Target, a bacterial DUF433 domain-containing protein: MRRFCHGNPVIRGTRLPVSIVVGSLAGGMTFENVQREYGISGDDIRAALKFAGELVEQEQHHPLPA

Starting binder, a nanobody (VHH): QVQLQESGGGLVQAGGSLRLSCTTSGFTSSDYTISWFRQAPGEEREFVGAIFVRYDFTYYADSVKGRFTISRDNAKNTFYLQMNSLKTEDTAVYYCAANTDTYPSPRRPENYKYWGQGTQVTVSS

Modelled complex:
């Protein structure tokens, strides 16, 4: 179940911010690296990415800069 | 410039507790990570734990999980490593380190640009 806490969304059942997961992948960590580093599953990563994508779709944004 | 200084090291008996301090200066935002590393003689630096300052998120190496806690005092620009239930294998020089890029793995010493000089912790049996 996704929950908007005041401030930073977290992975369900953890205190790990979604932003850390997304930023880690963007910085070049693999799924395996993220799973091992933070003790989360590949499903948790996919959920974090889905959540981030839904937020992006809800915003009326121009394409992101490079 | 970013500066870090550790303090609080010393001699303690096994089972005891010790609190290390890492006094910081020079950060211009909360977009940084503070980590603790330790190094025993003849060993490589070992990751102990980290705090992602922006998110107030901490995590720890398995070897110290449940025994060590990272906290901070913003008024004093200081981060703490509270070490409880100390074991002789915790004997090492402890370093605090900072990285202003939070996305490469915080476990890797090469990702850290700023380092303190270290403080010795010795745990006697």
């Amino acid at each position: 179940m996704r929950r908007f806490c005041h401030g930073n969304p977290v992975i369900r059942g953890t205190r790990l911010p979604v932003s850390i997961v997304v930023g880690s992948l963007a910085g070049g960590m693999t799924f395996e690296n993220v799973q091992r580093e933070y003790g989360i599953s590949g499903d948790d990563i996919r959920a974090a990415l889905k959540f981030a994508g839904e937020l992006v779709e809800q915003e009326q944004h121009h394409p992101l800069p490079a | 410039q970013v500066q870090l200084q550790e303090s609080g090291g010393g001699l303690v008996q096994a089972g005891g507790s010790l609190r290390l301090s890492c006094t910081t200066s020079g950060f211009t935002s909360s977009d940084y990570t503070i980590s603790w590393f330790r190094q025993a003689p003849g060993e490589e630096r070992e990751f102990v734990g980290a705090i992602f300052v922006r998110y107030d998120f901490t995590y720890y190496a398995d070897s110290v999980k449940g025994r060590f806690t990272i906290s901070r005092d913003n008024a004093k620009n200081t981060f703490y490593l509270q070490m409880n239930s100390l074991k002789t294998e915790d004997t090492a020089v402890y370093y605090c380190a900072a990285n202003t890029d939070t996305y490469p793995s915080p476990r890797r010493p090469e990702n850290y640009k700023y380092w303190g000089q270290g403080t010795q912790v010795t745990v006697s049996s």

The site on the target combined helix residues (Ser19, Ile20, Gly23, Ser24, Arg36, Glu37 and Tyr38) with loop residues (Asn8, Arg15, Leu16, Pro17 and Met29). Numbering runs sequentially along each chain and does not follow an antibody scheme.

All structures, and whether each change helped or hurt binding, were computed predictions that no measurement confirmed. At each step a script mutated the best design so far, called the reference.

## Step 1: F52S+R54L+Y103R

F52S+R54L+Y103R ranked lower than the starting design. The mutations removed an aromatic ring and a positive charge from CDR2 and replaced a CDR3 tyrosine with arginine. Neither design could be placed reliably on the target, so contacts did not explain the drop, and no single mutation could be blamed.

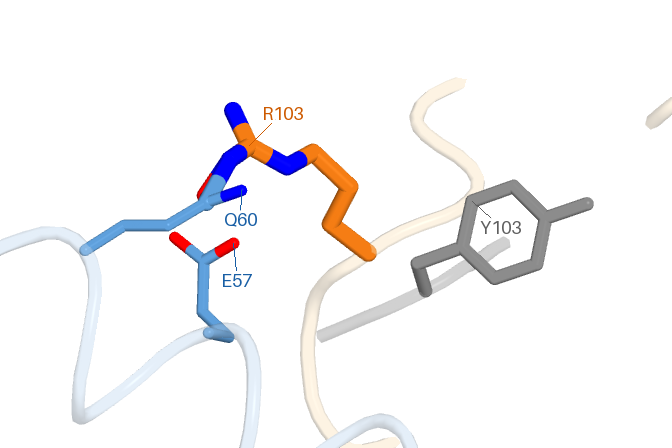
Y103R near target Glu57 and Gln60, with the old binder laid onto the new pose, the old side chain in gray, the new one in orange and target residues in blue. Each close-up shows one of several predicted models, with close polar atoms joined by dashes; the text goes by what most predictions agree on, which may be fewer bonds.

## Step 2: I34L

I34L ranked about level with the start and was not kept. This CDR1 mutation only moved the branch point of a hydrophobic side chain, and Leu34 had no consistent contact with the target.

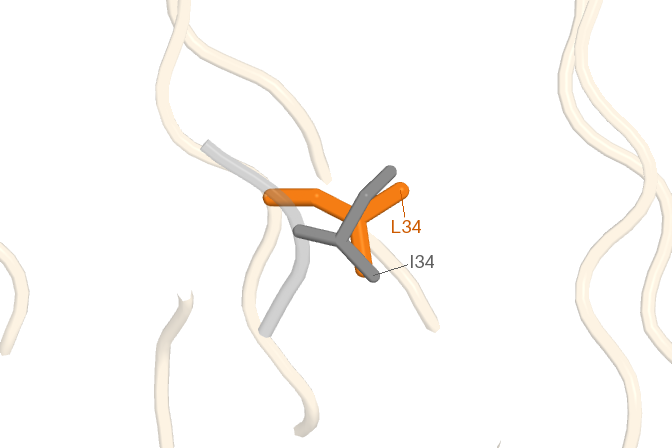
I34L, with no target residue near enough to draw.

## Step 3: F57L

F57L gave a poorer predicted binder. It exchanged a flat aromatic ring in CDR2 for a smaller, branched side chain. Lost packing surface was a possible cause, but the binding geometry was uncertain both before and after.

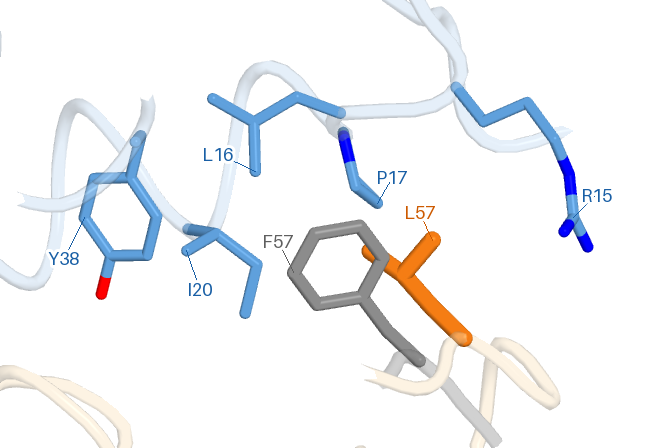
F57L beside target Arg15, Leu16, Pro17, Ile20 and Tyr38.

## Step 4: F57V+P106H

By the model, F57V+P106H was less likely to bind, and the start remained the reference. The binder again lost its ring at position 57, while histidine replaced a CDR3 proline. There were no dependable contacts to compare, and the two effects could not be separated.

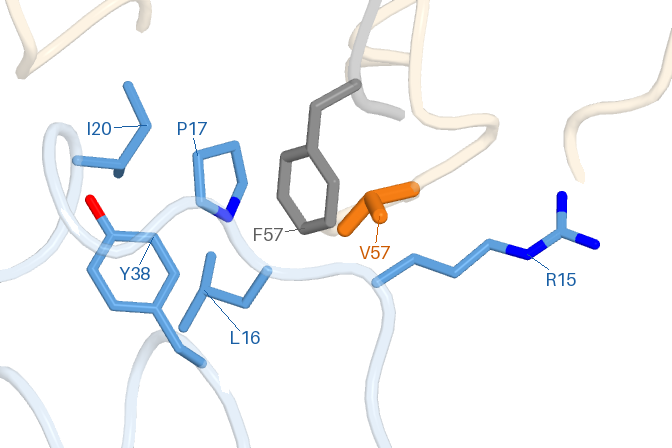
F57V with target Arg15, Leu16, Pro17, Ile20 and Tyr38.

## Step 5: P106A

P106A ranked higher and became the reference. The nanobody now took a well-defined position, with the backbone of Ala106 in CDR3 hydrogen-bonded to target Glu37. Proline has no backbone NH to donate and restricts the shape of a loop. Alanine probably helped by offering that NH to the carboxylate, by letting the loop adjust, or both. Histidine had also supplied an NH in step 4, where its bulk or the accompanying F57V may have cancelled any benefit.

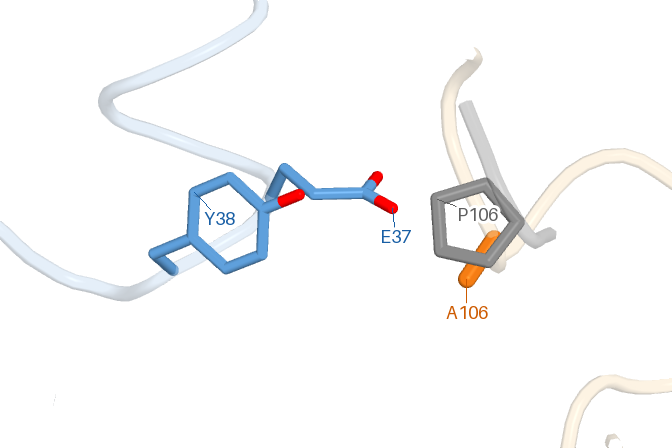
P106A next to target Glu37 and Tyr38.

## Step 6: F57Y

F57Y produced a better predicted binder and was carried forward. Binder Phe57 had rested against target Arg15, Leu16, Pro17, Ile20 and Tyr38, and Tyr57 covered the same patch. Unlike leucine and valine, tyrosine preserved the ring. Its hydroxyl may have suited the partly polar surroundings, but no new hydrogen bond appeared, and the contacts left the gain unexplained.

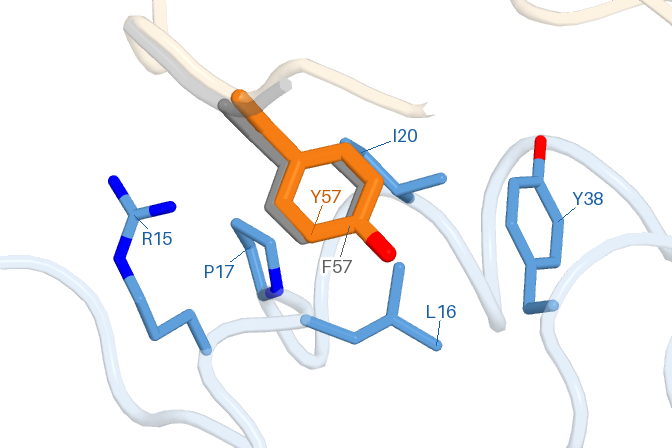
F57Y among target Arg15, Leu16, Pro17, Ile20 and Tyr38.

## Step 7: S105P

S105P was inferior by the score. In the reference, Ser105 of CDR3 lay against target Met29 and hydrogen-bonded to Glu37. Proline kept the Met29 contact but, having neither a hydroxyl nor an NH, lost the bond. Binder Tyr103 gained packing against target Ile20, apparently too little to compensate.

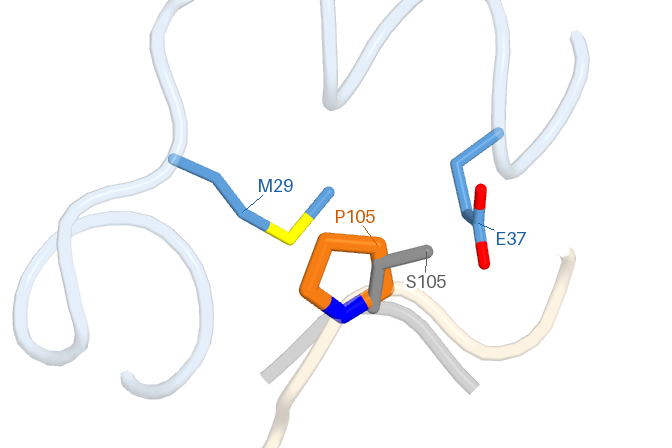
S105P with target Met29 and Glu37.

## Step 8: D31N+S105P+K113D

D31N+S105P+K113D ranked far lower, and the nanobody no longer had a clear placement. Proline again removed the serine that bonded to target Glu37. Binder Asp31 in CDR1 and Lys113 in CDR3 had made no lasting contact with the target. The fall was larger than with S105P alone, which suggested that one or both charge changes added an indirect cost.

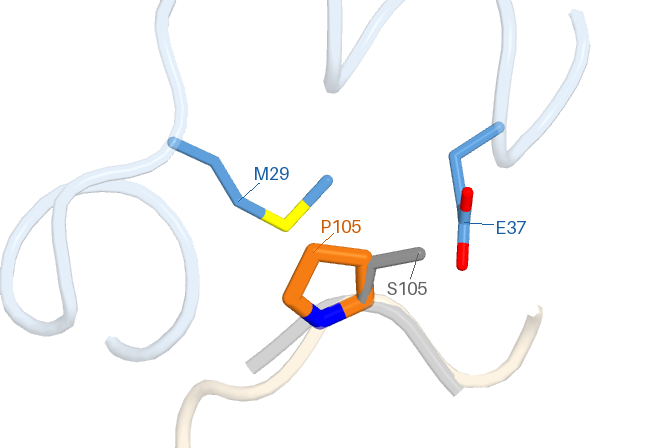
S105P near target Met29 and Glu37, with the variant laid onto the earlier design's pose.

## Step 9: I34L+F52I+T102I

I34L+F52I+T102I was more likely to bind, by the model, and became the reference. Binder Phe52 had touched target Ile20 and Tyr38, whereas Ile52 touched only Ile20. In CDR3, Thr102 had lacked a stable partner, and Ile102 now also packed against target Ile20. Binder Leu34 stayed out of the interface.

The neighbors shifted too. Binder Tyr55 traded packing against target Ser19 for a hydrogen bond to it, binder Asp56 gained a backbone hydrogen bond to target Arg15, and binder Tyr103 reached target Ile20. Meanwhile, binder Tyr57 lost touch with target Ile20 and Tyr38. A better hydrophobic enclosure of Ile20 was a plausible reason for the gain, although no mutation could be credited individually.

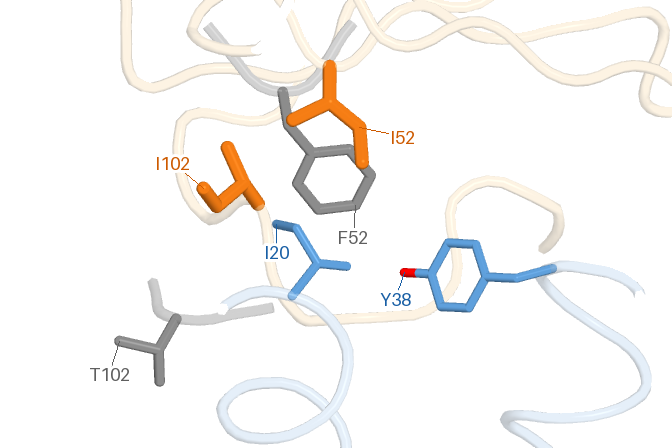
F52I and T102I with target Ile20 and Tyr38.

## Step 10: S30D

S30D left the ranking essentially unchanged, so the reference stayed. Neither serine nor aspartate at this CDR1 position engaged the target consistently, which probably explained why the added charge mattered so little.

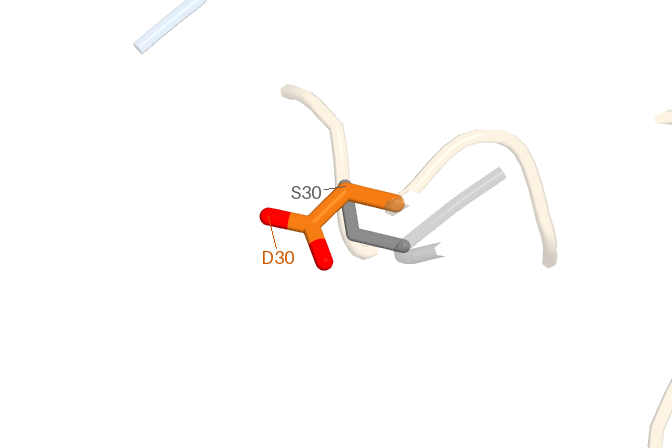
S30D, with no target residue within drawing range.

## Step 11: D31N+S105P

D31N+S105P made a much poorer predicted binder. The hydrogen bond from binder Ser105 to target Glu37 could no longer form, and the pose became uncertain. Binder Asp31 had again been outside the interface. As D31N was never tested alone, its share of the loss remained unknown.

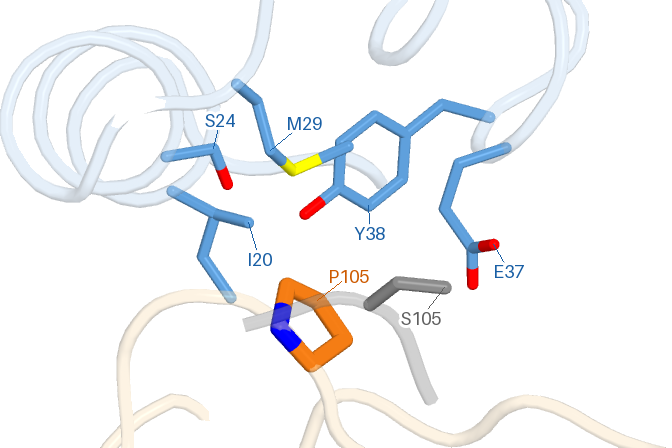
S105P with target Ile20, Ser24, Met29, Glu37 and Tyr38.

## Step 12: Y59I

Y59I was far inferior by the score. Tyr59 in CDR2 had hydrogen-bonded to target Glu37 while packing against both Glu37 and Tyr38. Isoleucine retained only the Tyr38 contact. A hydrophobic side chain alone seemed insufficient here, probably because it lacked the reach and the hydroxyl with which tyrosine met the carboxylate.

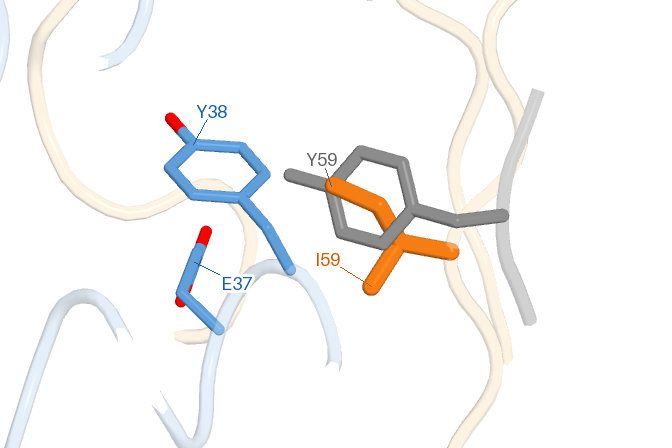
Y59I beside target Glu37 and Tyr38.

## Step 13: S105I

With S105I, the model judged the nanobody much less likely to bind. A bulky, nonpolar side chain replaced the small serine that had bonded to target Glu37, and no trustworthy pose remained. Isoleucine keeps the backbone NH that proline lacks, so the result pointed to serine's hydroxyl, its small size, or both.

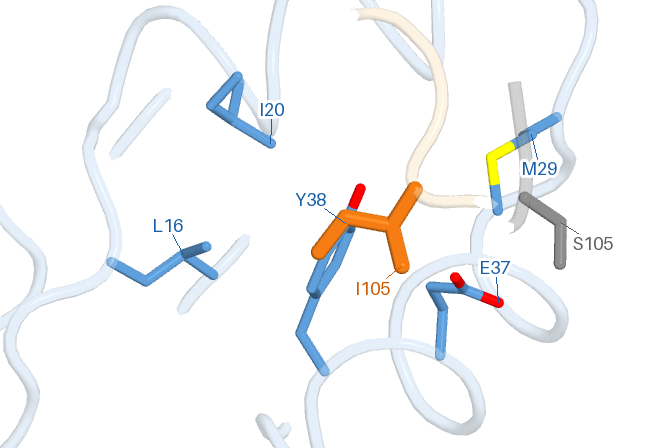
S105I near target Leu16, Ile20, Met29, Glu37 and Tyr38, with the variant laid onto the earlier design's pose.

## Step 14: Y55W+S105D

Y55W+S105D ranked far below the reference, and its placement was unreliable. Tyr55 in CDR2 had packed against target Asn8, Pro17 and Ile20 and hydrogen-bonded to Ser19. Tryptophan is larger and has no hydroxyl, while aspartate at binder position 105 would put a negative charge beside target Glu37. Either mutation could have disrupted the interface.

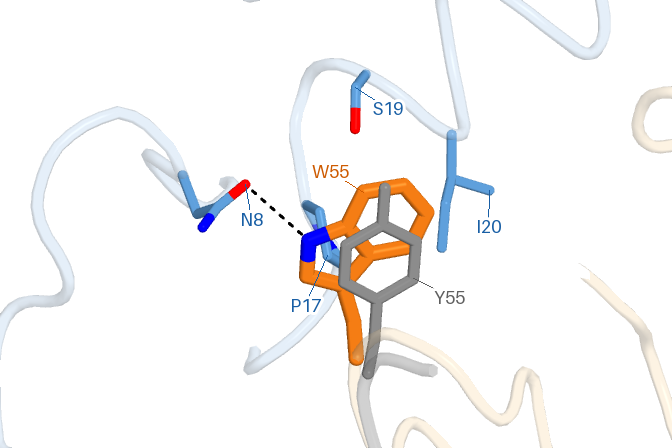
Y55W with target Asn8, Pro17, Ser19 and Ile20.

## Step 15: D56Y+Y103P

D56Y+Y103P was a poorer predicted binder. Binder Asp56 had made a backbone hydrogen bond to target Arg15. Binder Tyr103 had lain against target Ile20 and Gly23, with a backbone hydrogen bond to Ser24. Neither replacement held a steady contact.

Binder Tyr55 also lost target Asn8 and went from bonding with Ser19 to packing against it, while binder Tyr57 regained target Ile20. With both loops disturbed, the cost could not be assigned to one mutation.

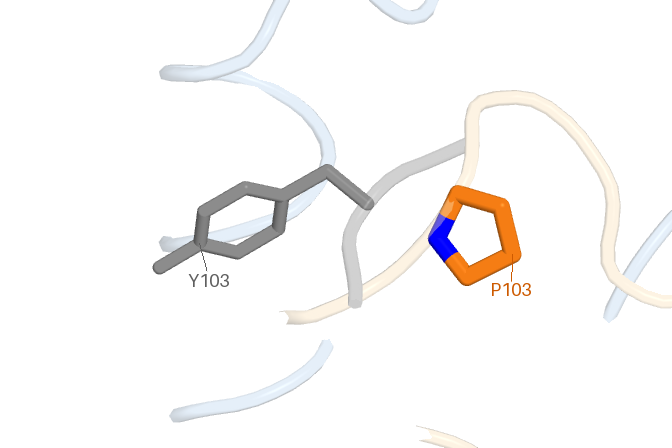
Y103P, with the old binder laid onto the new pose and no target residue close enough to show.

## Step 16: Y103L

Y103L ranked much lower. Leucine kept none of the tyrosine's contacts with target Ile20, Gly23 and Ser24. The effect spread to CDR2, where Tyr55 lost its hydrogen bond to target Ser19 and Asp56 its backbone bond to target Arg15. New packing of binder Tyr55 against Ser19 and binder Tyr57 against Ile20 did not make up for this. Glycine leaves a flat patch on a helix, and a ring probably covered that patch better than leucine or proline could.

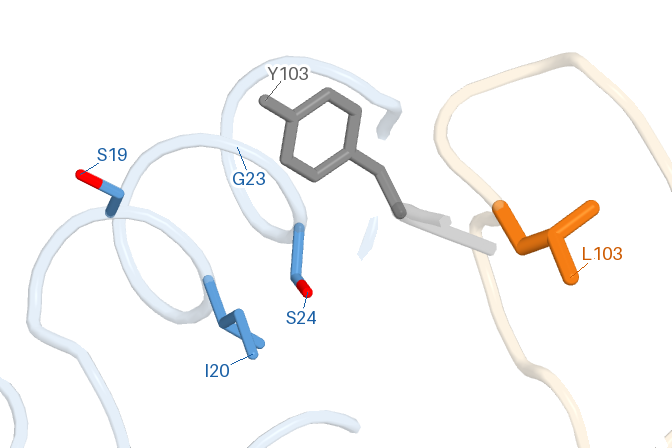
Y103L near target Ser19, Ile20, Gly23 and Ser24.

## Step 17: D101N+P104K

D101N+P104K was superior by the score and became the reference. Binder position 101 had no regular target contact before or after, and Lys104, like the proline, only grazed target Met29. Binder Tyr57 recovered its packing against target Tyr38, while binder Tyr103 lost its backbone bond to target Ser24. These changes did not clearly explain the gain. A more positive or less constrained CDR3 may have contributed, but neither mutation was tested alone.

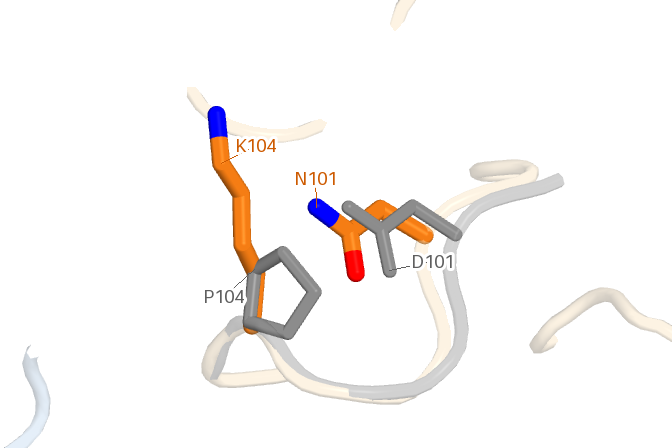
P104K and D101N, with no target residue close enough to draw.

## The resulting design

The step 17 design was the best overall. It carried I34L+F52I+F57Y+D101N+T102I+P104K+P106A, ranked far higher than the start and had a confidently predicted interface.

Final sequence: QVQLQESGGGLVQAGGSLRLSCTTSGFTSSDYTLSWFRQAPGEEREFVGAIIVRYDYTYYADSVKGRFTISRDNAKNTFYLQMNSLKTEDTAVYYCAANTNIYKSARRPENYKYWGQGTQVTVSS

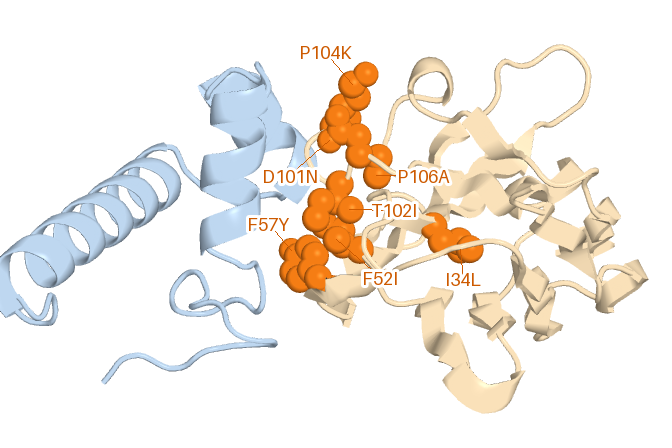
The whole final complex, with the target in pale blue, the binder in pale orange and side chains that differ from the start as orange spheres.

## What this target wanted from a binder

The predictions favored surrounding target Glu37 with hydrogen-bond donors. On the binder, this meant a tyrosine at 59, a small hydroxyl-bearing serine at 105 and an alanine with an available backbone NH at 106. Binder Arg107 added a salt bridge and a hydrogen bond to the Glu37 backbone, although it was never varied.

They also favored hydrophobic cover around target Ile20, supplied by aliphatic side chains at binder positions 52 and 102 and tyrosines at 55 and 103. Binder Tyr103 extended over target Gly23, and binder Tyr55 combined packing with a bond to target Ser19. At binder position 57, facing target Arg15, Leu16, Pro17 and Tyr38, a ring was preferred, and tyrosine ranked above phenylalanine.

The clearest things to avoid in the binder were proline at 105 or 106, isoleucine at 105, and aliphatic replacements for the rings at 57, 59 and 103. Aspartate at 105, tryptophan at 55 and asparagine at 31 appeared only in combinations that ranked far lower, so the case against each was less certain.